# Designing a minibinder for CD209 antigen-like protein C

The target is CD209 antigen-like protein C isoform X3, from Phyllopteryx taeniolatus.

Target sequence: MTVKLQWNGINPNVTCHGCQPKEEQEQQQDLLYKQVCDTKKENPINCCRHGWFRHASNCYLPYREKRKNWKDAQNHCESMNSLLVKIETDDEQAFLTDLVDDHDLQPSAWIGLNDIEVEGQFKWVDGTDLSDLTFWEPKEPNNNHEVHGQDCVTIKARKKAKKSNKRNKKDVKWYHSWDDVICNARRYFMCKACILCDYLD

Starting binder sequence: QPPTPGQIRRREAMKKANKRLWDLPHNEKFGDISNKIGDLIEEAATNPDMPAAEYDKILKEVLALLDELEAKLAAAAQ

This is the structural model for those sequences.
């Protein structure tokens, strides 16, 4: 019997939405550890659920089954005990930009950043404000919000010809790929879950 | 260039329609209707040179689909 289970959007045995409050983590850590990582492996950090990809201490799902509006995408991640991705480092952004391209999440993929609560003030799904660490494409975000209203953020997929063409004259930094999109538009998306917060110690 | 008064009026109506869709309760049963509305709103939002007649046609369709979606949600809640 493998420790990997098919996720069907309902899994009452797993609760991990990044690094949750300690009491929630303690109830779910043993279960998550058994489902994600073999307890006998010396480096279980390499374990993620089937179909999830590891980067550092987190597991990421590039969801390509169906494009969803931002709210439905977040609800789907939550049903899998995860959240739309919060991006905290340059290395994470670079990894995710490649993940979008590798899985052909055209034209772009939702991340966990929006200005729904207060127009023009972007916040991550965990309620924290957008910091100075940003990865907007050039000229983004544009100030065309009077037409759009509420905006949600995507990582824009690169076109395959552009990605594979070594002879492109020049490009902006390849991982500066954020674009703001109306939240009711449909996009693919990426979910993020931590492996185990205590396990990282 | 600054937008004309007519462009401002149309954009405000579409912005209200976008919020109206956002405020509706989620129901996967009617996802096709909500998705169609979102697609139409995005089409208008991403095409700044859209002729006024075409914009008005899209807005009319958005509003009709919103009315339909609200009716279906109300019926399902009974």
């Amino acid at each position: 019997m493998t420790v990997k289970l098919q996720w069907n959007g309902i899994n009452p045995n797993v609760t991990c939405h990044g690094c949750q409050p300690k009491e929630e983590q303690e109830q779910q850590q043993d279960l998550l550890y058994k489902q994600v990582c073999d307890t006998k492996k010396e480096n279980p950090i390499n374990c993620c659920r089937h179909g999830w990809f590891r980067h550092a201490s987190n597991c990421y799902l590039p969801y390509r089954e169906k494009r969803k509006n931002w709210k439905d995408a977040q609800n789907h991640c939550e049903s899998m005990n995860s959240l739309l991705v919060k991006i905290e480092t340059d290395d994470e952004q670079a990894f995710l930009t490649d993940l979008v391209d590798d899985h052909d999440l055209q034209p772009s993929a939702w991340i966990g950043l929006n200005d729904i609560e207060v127009e023009g003030q972007f916040k991550w799904v965990d309620g924290t404000d957008l910091s100075d660490l940003t990865f907007w494409e050039p000229k983004e975000p544009n100030n065309n919000h009077e037409v759009h209203g509420q905006d949600c953020v995507t990582i824009k997929a690169r076109k395959k010809a552009k990605k594979s063409n070594k002879r492109n004259k020049k490009d902006v930094k390849w991982y500066h790929s954020w674009d703001d999109v109306i939240c009711n538009a449909r996009r693919y998306f990426m979910c993020k879950a931590c492996i185990l917060c205590d396990y990282l110690d | 260039q600054p937008p004309t008064p007519g462009q401002i009026r149309r954009r405000e109506a579409m912005k209200k329609a976008n919020k109206r869709l956002w405020d509706l309760p989620h129901n996967e049963k009617f996802g096709d209707i909500s998705n169609k509305i979102g697609d139409l709103i995005e089409e208008a939002a991403t095409n700044p040179d859209m002729p006024a007649a075409e914009y008005d046609k899209i807005l009319k369709e958005v509003l009709a689909l919103l009315d339909e979606l609200e009716a279906k949600l109300a019926a399902a809640a009974q």

All structures and shifts in binding described here come from computation, not measurement.

## Step 1: N35->Y

What happens when N35, in the binder's second helix, becomes tyrosine?

Prediction: Predicted affinity rises, and this variant becomes the parent sequence. N35 only rests against target R186. Y35 keeps that contact, reaches target K68 and N69, and hydrogen-bonds to the N69 backbone and to D72. A broad ring with a polar tip seems to suit this patch.

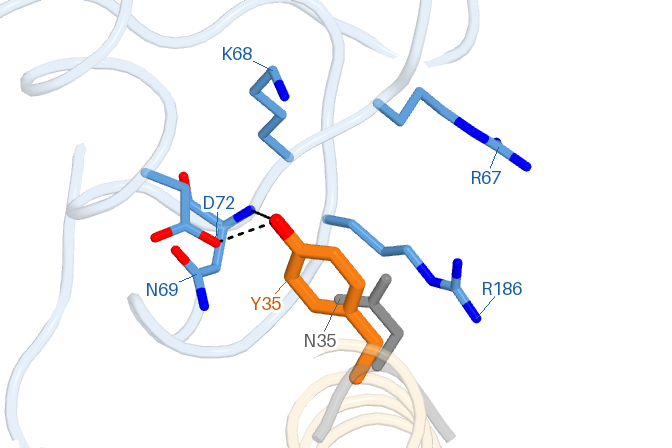
N35->Y near target K68, N69, D72 and R186, with the old side chain gray, the new one orange and target residues blue. Dashes in these pictures mark polar contacts in a single prediction; some don't hold up in repeat predictions, and the text doesn't count them.

## Step 2: D39->A and E42->F

Can hydrophobic residues replace these two acids on the second helix?

Prediction: Predicted affinity falls sharply, so the parent sequence stays. Binder D39 and E42 form salt bridges with target R186 and R187, respectively. Neither replacement can pair with arginine, which may explain why the variant has no reliable placement, though the two effects cannot be separated.

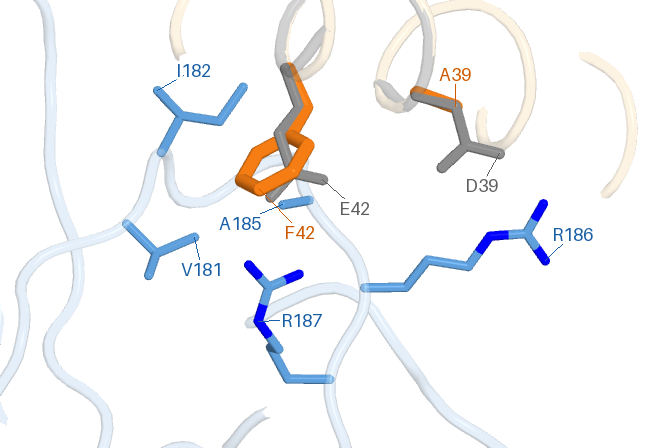
D39->A and E42->F, laid onto the parent's pose, near target I182, A185, R186 and R187.

## Step 3: N18->L

How does similarly sized leucine fare in place of N18, in the first helix?

Prediction: There is a large fall in predicted affinity, and N18 is kept. Its hydrogen bonds to target N184 include one that leucine's side chain cannot make. That loss plausibly explains why the variant finds no dependable binding position.

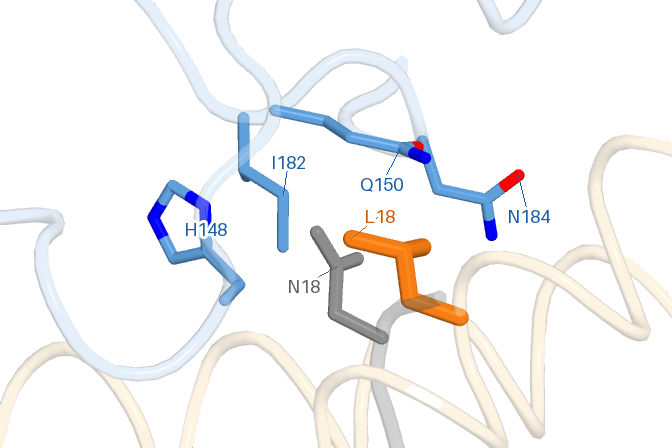
N18->L beside target H148, Q150, I182 and N184.

## Step 4: P48->K

Does it matter if a binder loop trades proline for lysine?

Prediction: Predicted affinity holds about level, and the change is not adopted. P48 has no lasting target contact, and K48 only grazes target N144. Binder A45 loses its contact with target V147, apparently at little cost.

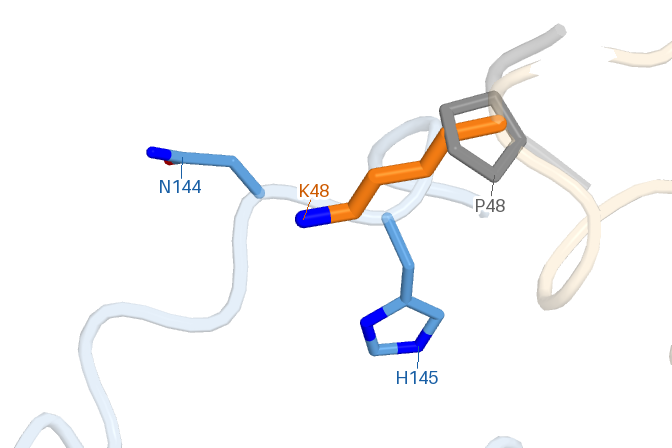
P48->K near target N144 and H145.

## Step 5: E42->K

What if the charge at binder position 42 is reversed?

Prediction: Predicted affinity falls steeply, and E42 stays. The glutamate lies against target I182 and A185 while pairing with R187. Lysine would probably repel that arginine, and no convincing complex emerges.

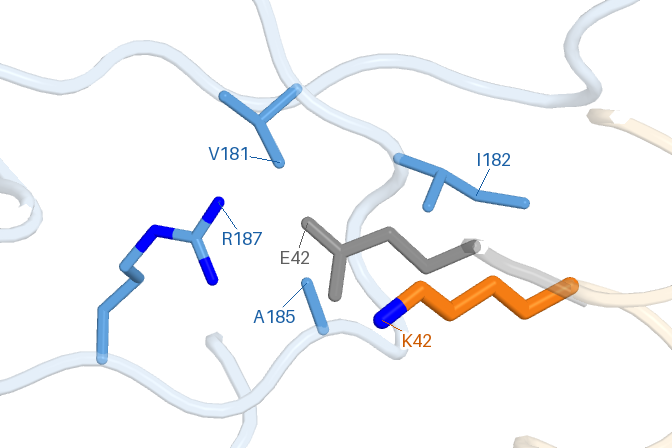
E42->K beside target I182, A185 and R187.

## Step 6: P3->L and D39->S

What follows from leucine near the binder's N-terminus and serine in its second helix?

Prediction: The pair brings a large fall in predicted affinity and is discarded. Position 3 makes no stable target contact with either side chain. S39 gives up the salt bridge to target R186 and finds no substitute, making it the likelier cause.

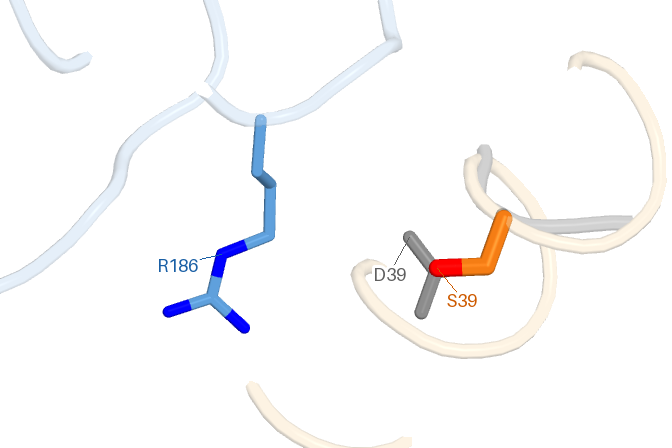
D39->S beside target R186.

## Step 7: K19->R and Y35->Q

How does the binder respond to arginine in its first helix and glutamine in its second?

Prediction: Predicted affinity falls far below that of the parent sequence, which is retained. R19 leans on target Q150, which K19 only brushes. Q35 still contacts target R186 and hydrogen-bonds to D72, but loses tyrosine's contacts with K68 and N69. This step alone cannot assign the cause.

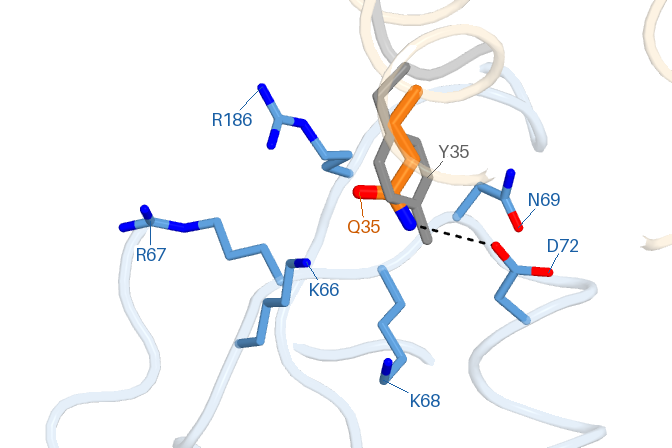
Y35->Q with target K68, N69, D72 and R186.

## Step 8: Y35->Q

What does the glutamine do by itself?

Prediction: Again predicted affinity falls sharply, so this change suffices for a large loss, and Y35 stays. Here Q35 touches and hydrogen-bonds to target R186, leaving K68, N69 and D72 behind. A slender amide apparently cannot cover the surface that the ring spans.

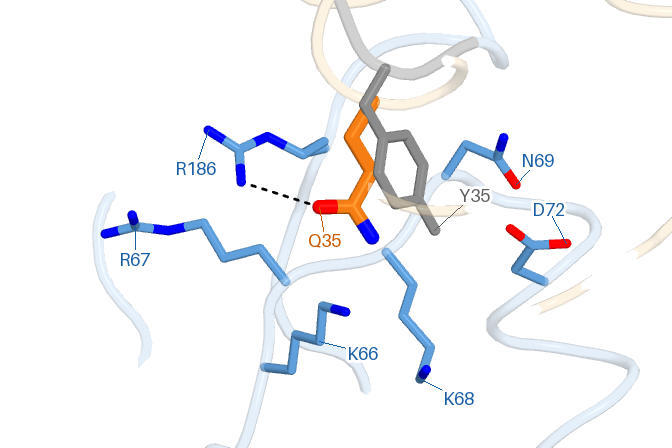
Y35->Q alone, near target K68, N69, D72 and R186.

## Step 9: L24->M and E42->R

What comes of methionine in a binder loop together with arginine at position 42?

Prediction: A steep fall in predicted affinity leaves the parent sequence in place. The variant cannot be positioned with confidence. Since L24 only skims target K71, the likelier cause is another positive charge facing target R187, as with E42->K.

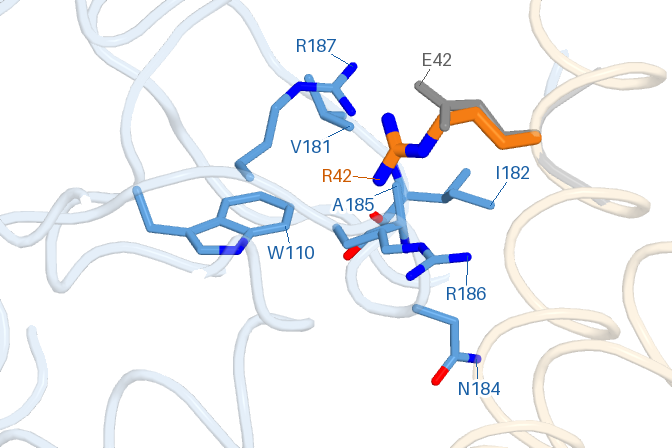
E42->R, laid onto the parent's pose, near target I182, A185, R186 and R187.

## Step 10: T46->E

Does adding an acid farther along the second helix make a difference?

Prediction: Predicted affinity is essentially unchanged, and T46 is kept. Neither residue steadily engages the target, so the new charge seems to lack a partner. Binder A45 again loses touch with target V147.

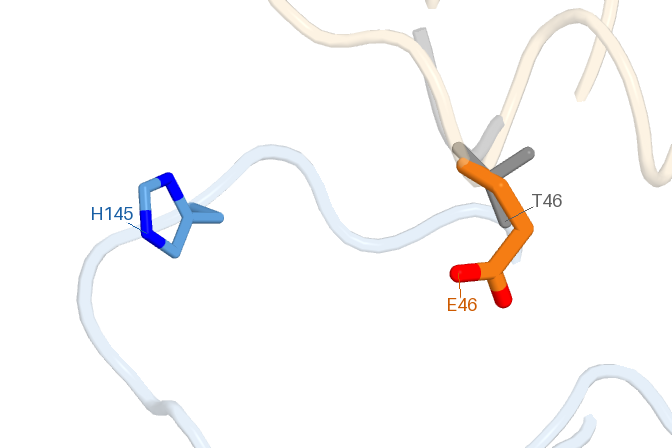
T46->E near target H145.

## Step 11: K19->R and W22->F

What if the first helix takes both an arginine and a smaller aromatic ring?

Prediction: The pair gives a rise in predicted affinity, and both changes enter the parent sequence. Where K19 brushes target Q150, R19 hydrogen-bonds to the backbone of target I116. F22 preserves tryptophan's packing against target K71, I116 and C183, and its backbone hydrogen bond to K71. Binder A45 loses contact with target V147. The new hydrogen bond or the smaller ring's fit may help, but neither change is tested alone.

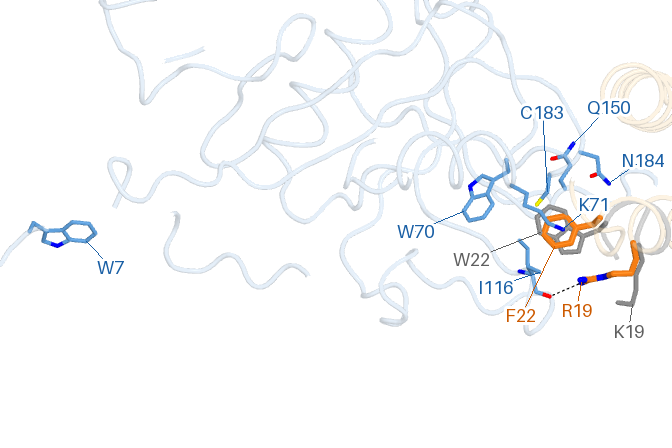
K19->R and W22->F among target K71, I116, Q150 and C183.

## Step 12: L21->N and E42->D

How do a polar residue in the first helix and a shorter acid in the second fare together?

Prediction: Predicted affinity falls a long way, and neither change is kept. L21 sits against target N184, which N21 hardly reaches. D42 hydrogen-bonds to target H148 instead of meeting I182, A185 and R187. Binder N18 trades its bonds to target N184 for contact with I182, and binder Y35 leaves target K68, suggesting that the whole interface shifts.

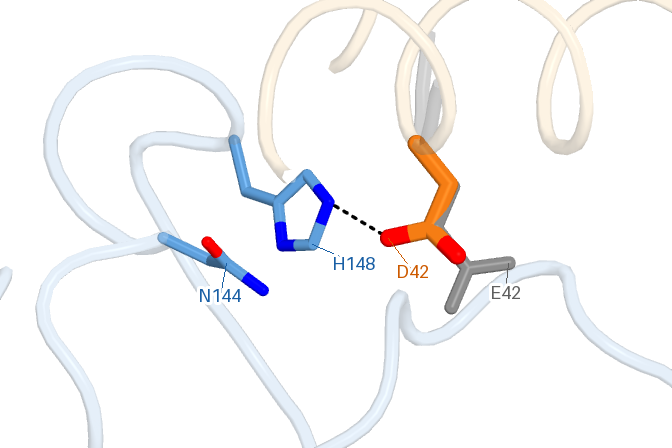
E42->D near target N144 and H148, with the parent laid onto the new pose.

## Step 13: K15->L and N18->Q

What happens when the first helix loses a charge and lengthens an amide?

Prediction: The result is a large fall in predicted affinity, so the parent sequence stands. L15 lies against target V147 and H148 but forfeits the salt bridge to E119. Q18 only grazes target Q150, I182 and N184, without asparagine's hydrogen bonds. Binder L24 gains a backbone hydrogen bond to target K71, while binder F22 loses target C183. Either change could be responsible.

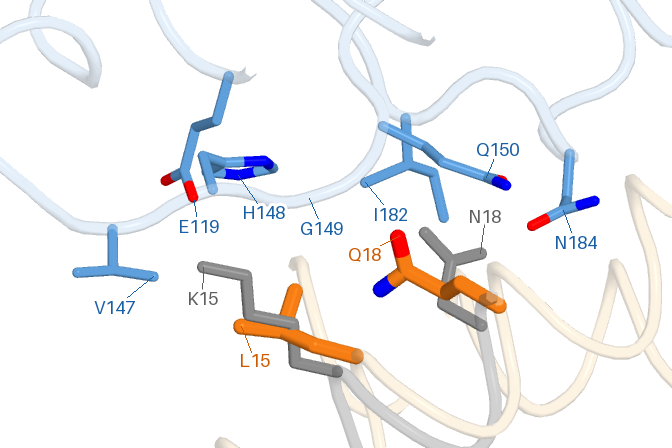
K15->L and N18->Q near target E119, V147, H148 and N184.

## Step 14: N18->Y and P48->Y

What do tyrosines do at binder helix position 18 and loop position 48?

Prediction: Predicted affinity falls heavily, and both are set aside. No trustworthy bound arrangement is found. Because position 48 tolerates lysine, suspicion rests on the bulky Y18, which probably disrupts the hydrogen bonding to target N184.

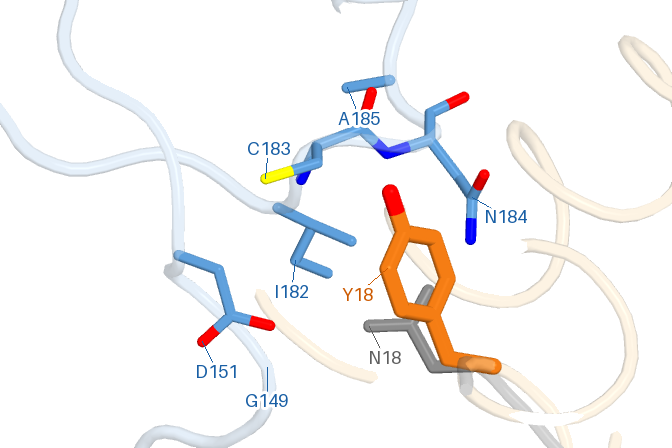
N18->Y, laid onto the parent's pose, near target G149, I182, C183 and N184.

## Step 15: I41->L and E42->D

What is the effect of two neighboring conservative changes in the second helix?

Prediction: Predicted affinity stays about the same, and the parent sequence is retained. I41 rests on target I182, whereas L41 only skims I182 and N184. D42 loses target I182 but keeps A185 and the R187 salt bridge, and binder R11 gains a salt bridge to target E146. Aspartate is tolerated here, hinting that the fall in step 12 involves L21->N.

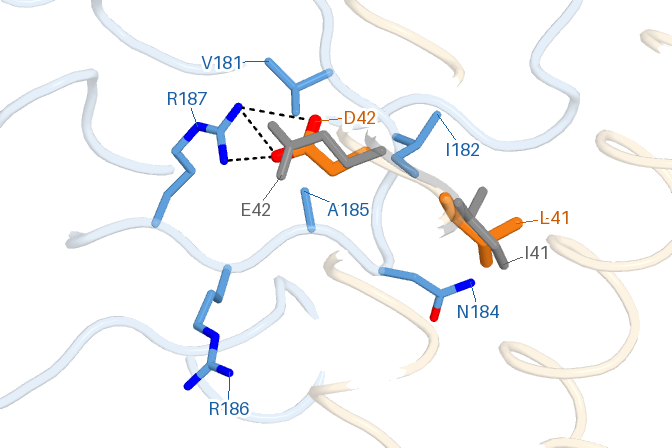
I41->L and E42->D near target I182, N184, A185 and R187.

## The resulting design

The best design comes from step 11 and carries K19->R, W22->F and N35->Y. Its predicted affinity is far above that of the start, and its interface is modelled with confidence.

Final binder sequence: QPPTPGQIRRREAMKKANRRLFDLPHNEKFGDISYKIGDLIEEAATNPDMPAAEYDKILKEVLALLDELEAKLAAAAQ

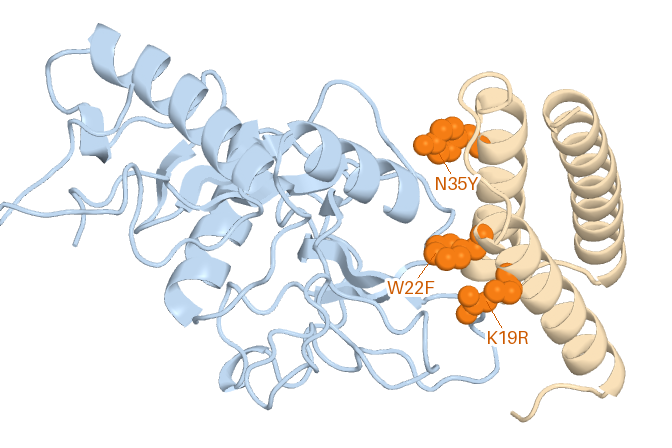
The final complex, with the target pale blue, the binder pale orange and the changed side chains R19, F22 and Y35 as orange spheres.

## What this target wants

On the binder's second helix, the predictions favor tyrosine at 35, spanning target K68, N69, D72 and R186, and acids at 39 and 42, facing target R186 and R187.

On the first helix, they favor a compact asparagine at 18 for hydrogen bonding to target N184. Evidence from paired changes also supports lysine at 15 opposite target E119, arginine at 19 by the target I116 backbone, leucine at 21 against target N184, and an aromatic ring at 22 against target K71, I116 and C183.

The predictions argue against a positive charge at binder position 42, removing the acid at 39, hydrophobic or larger residues at 18, and an amide at 35. Adding charge at 46 or 48, away from the main contacts, makes little predicted difference.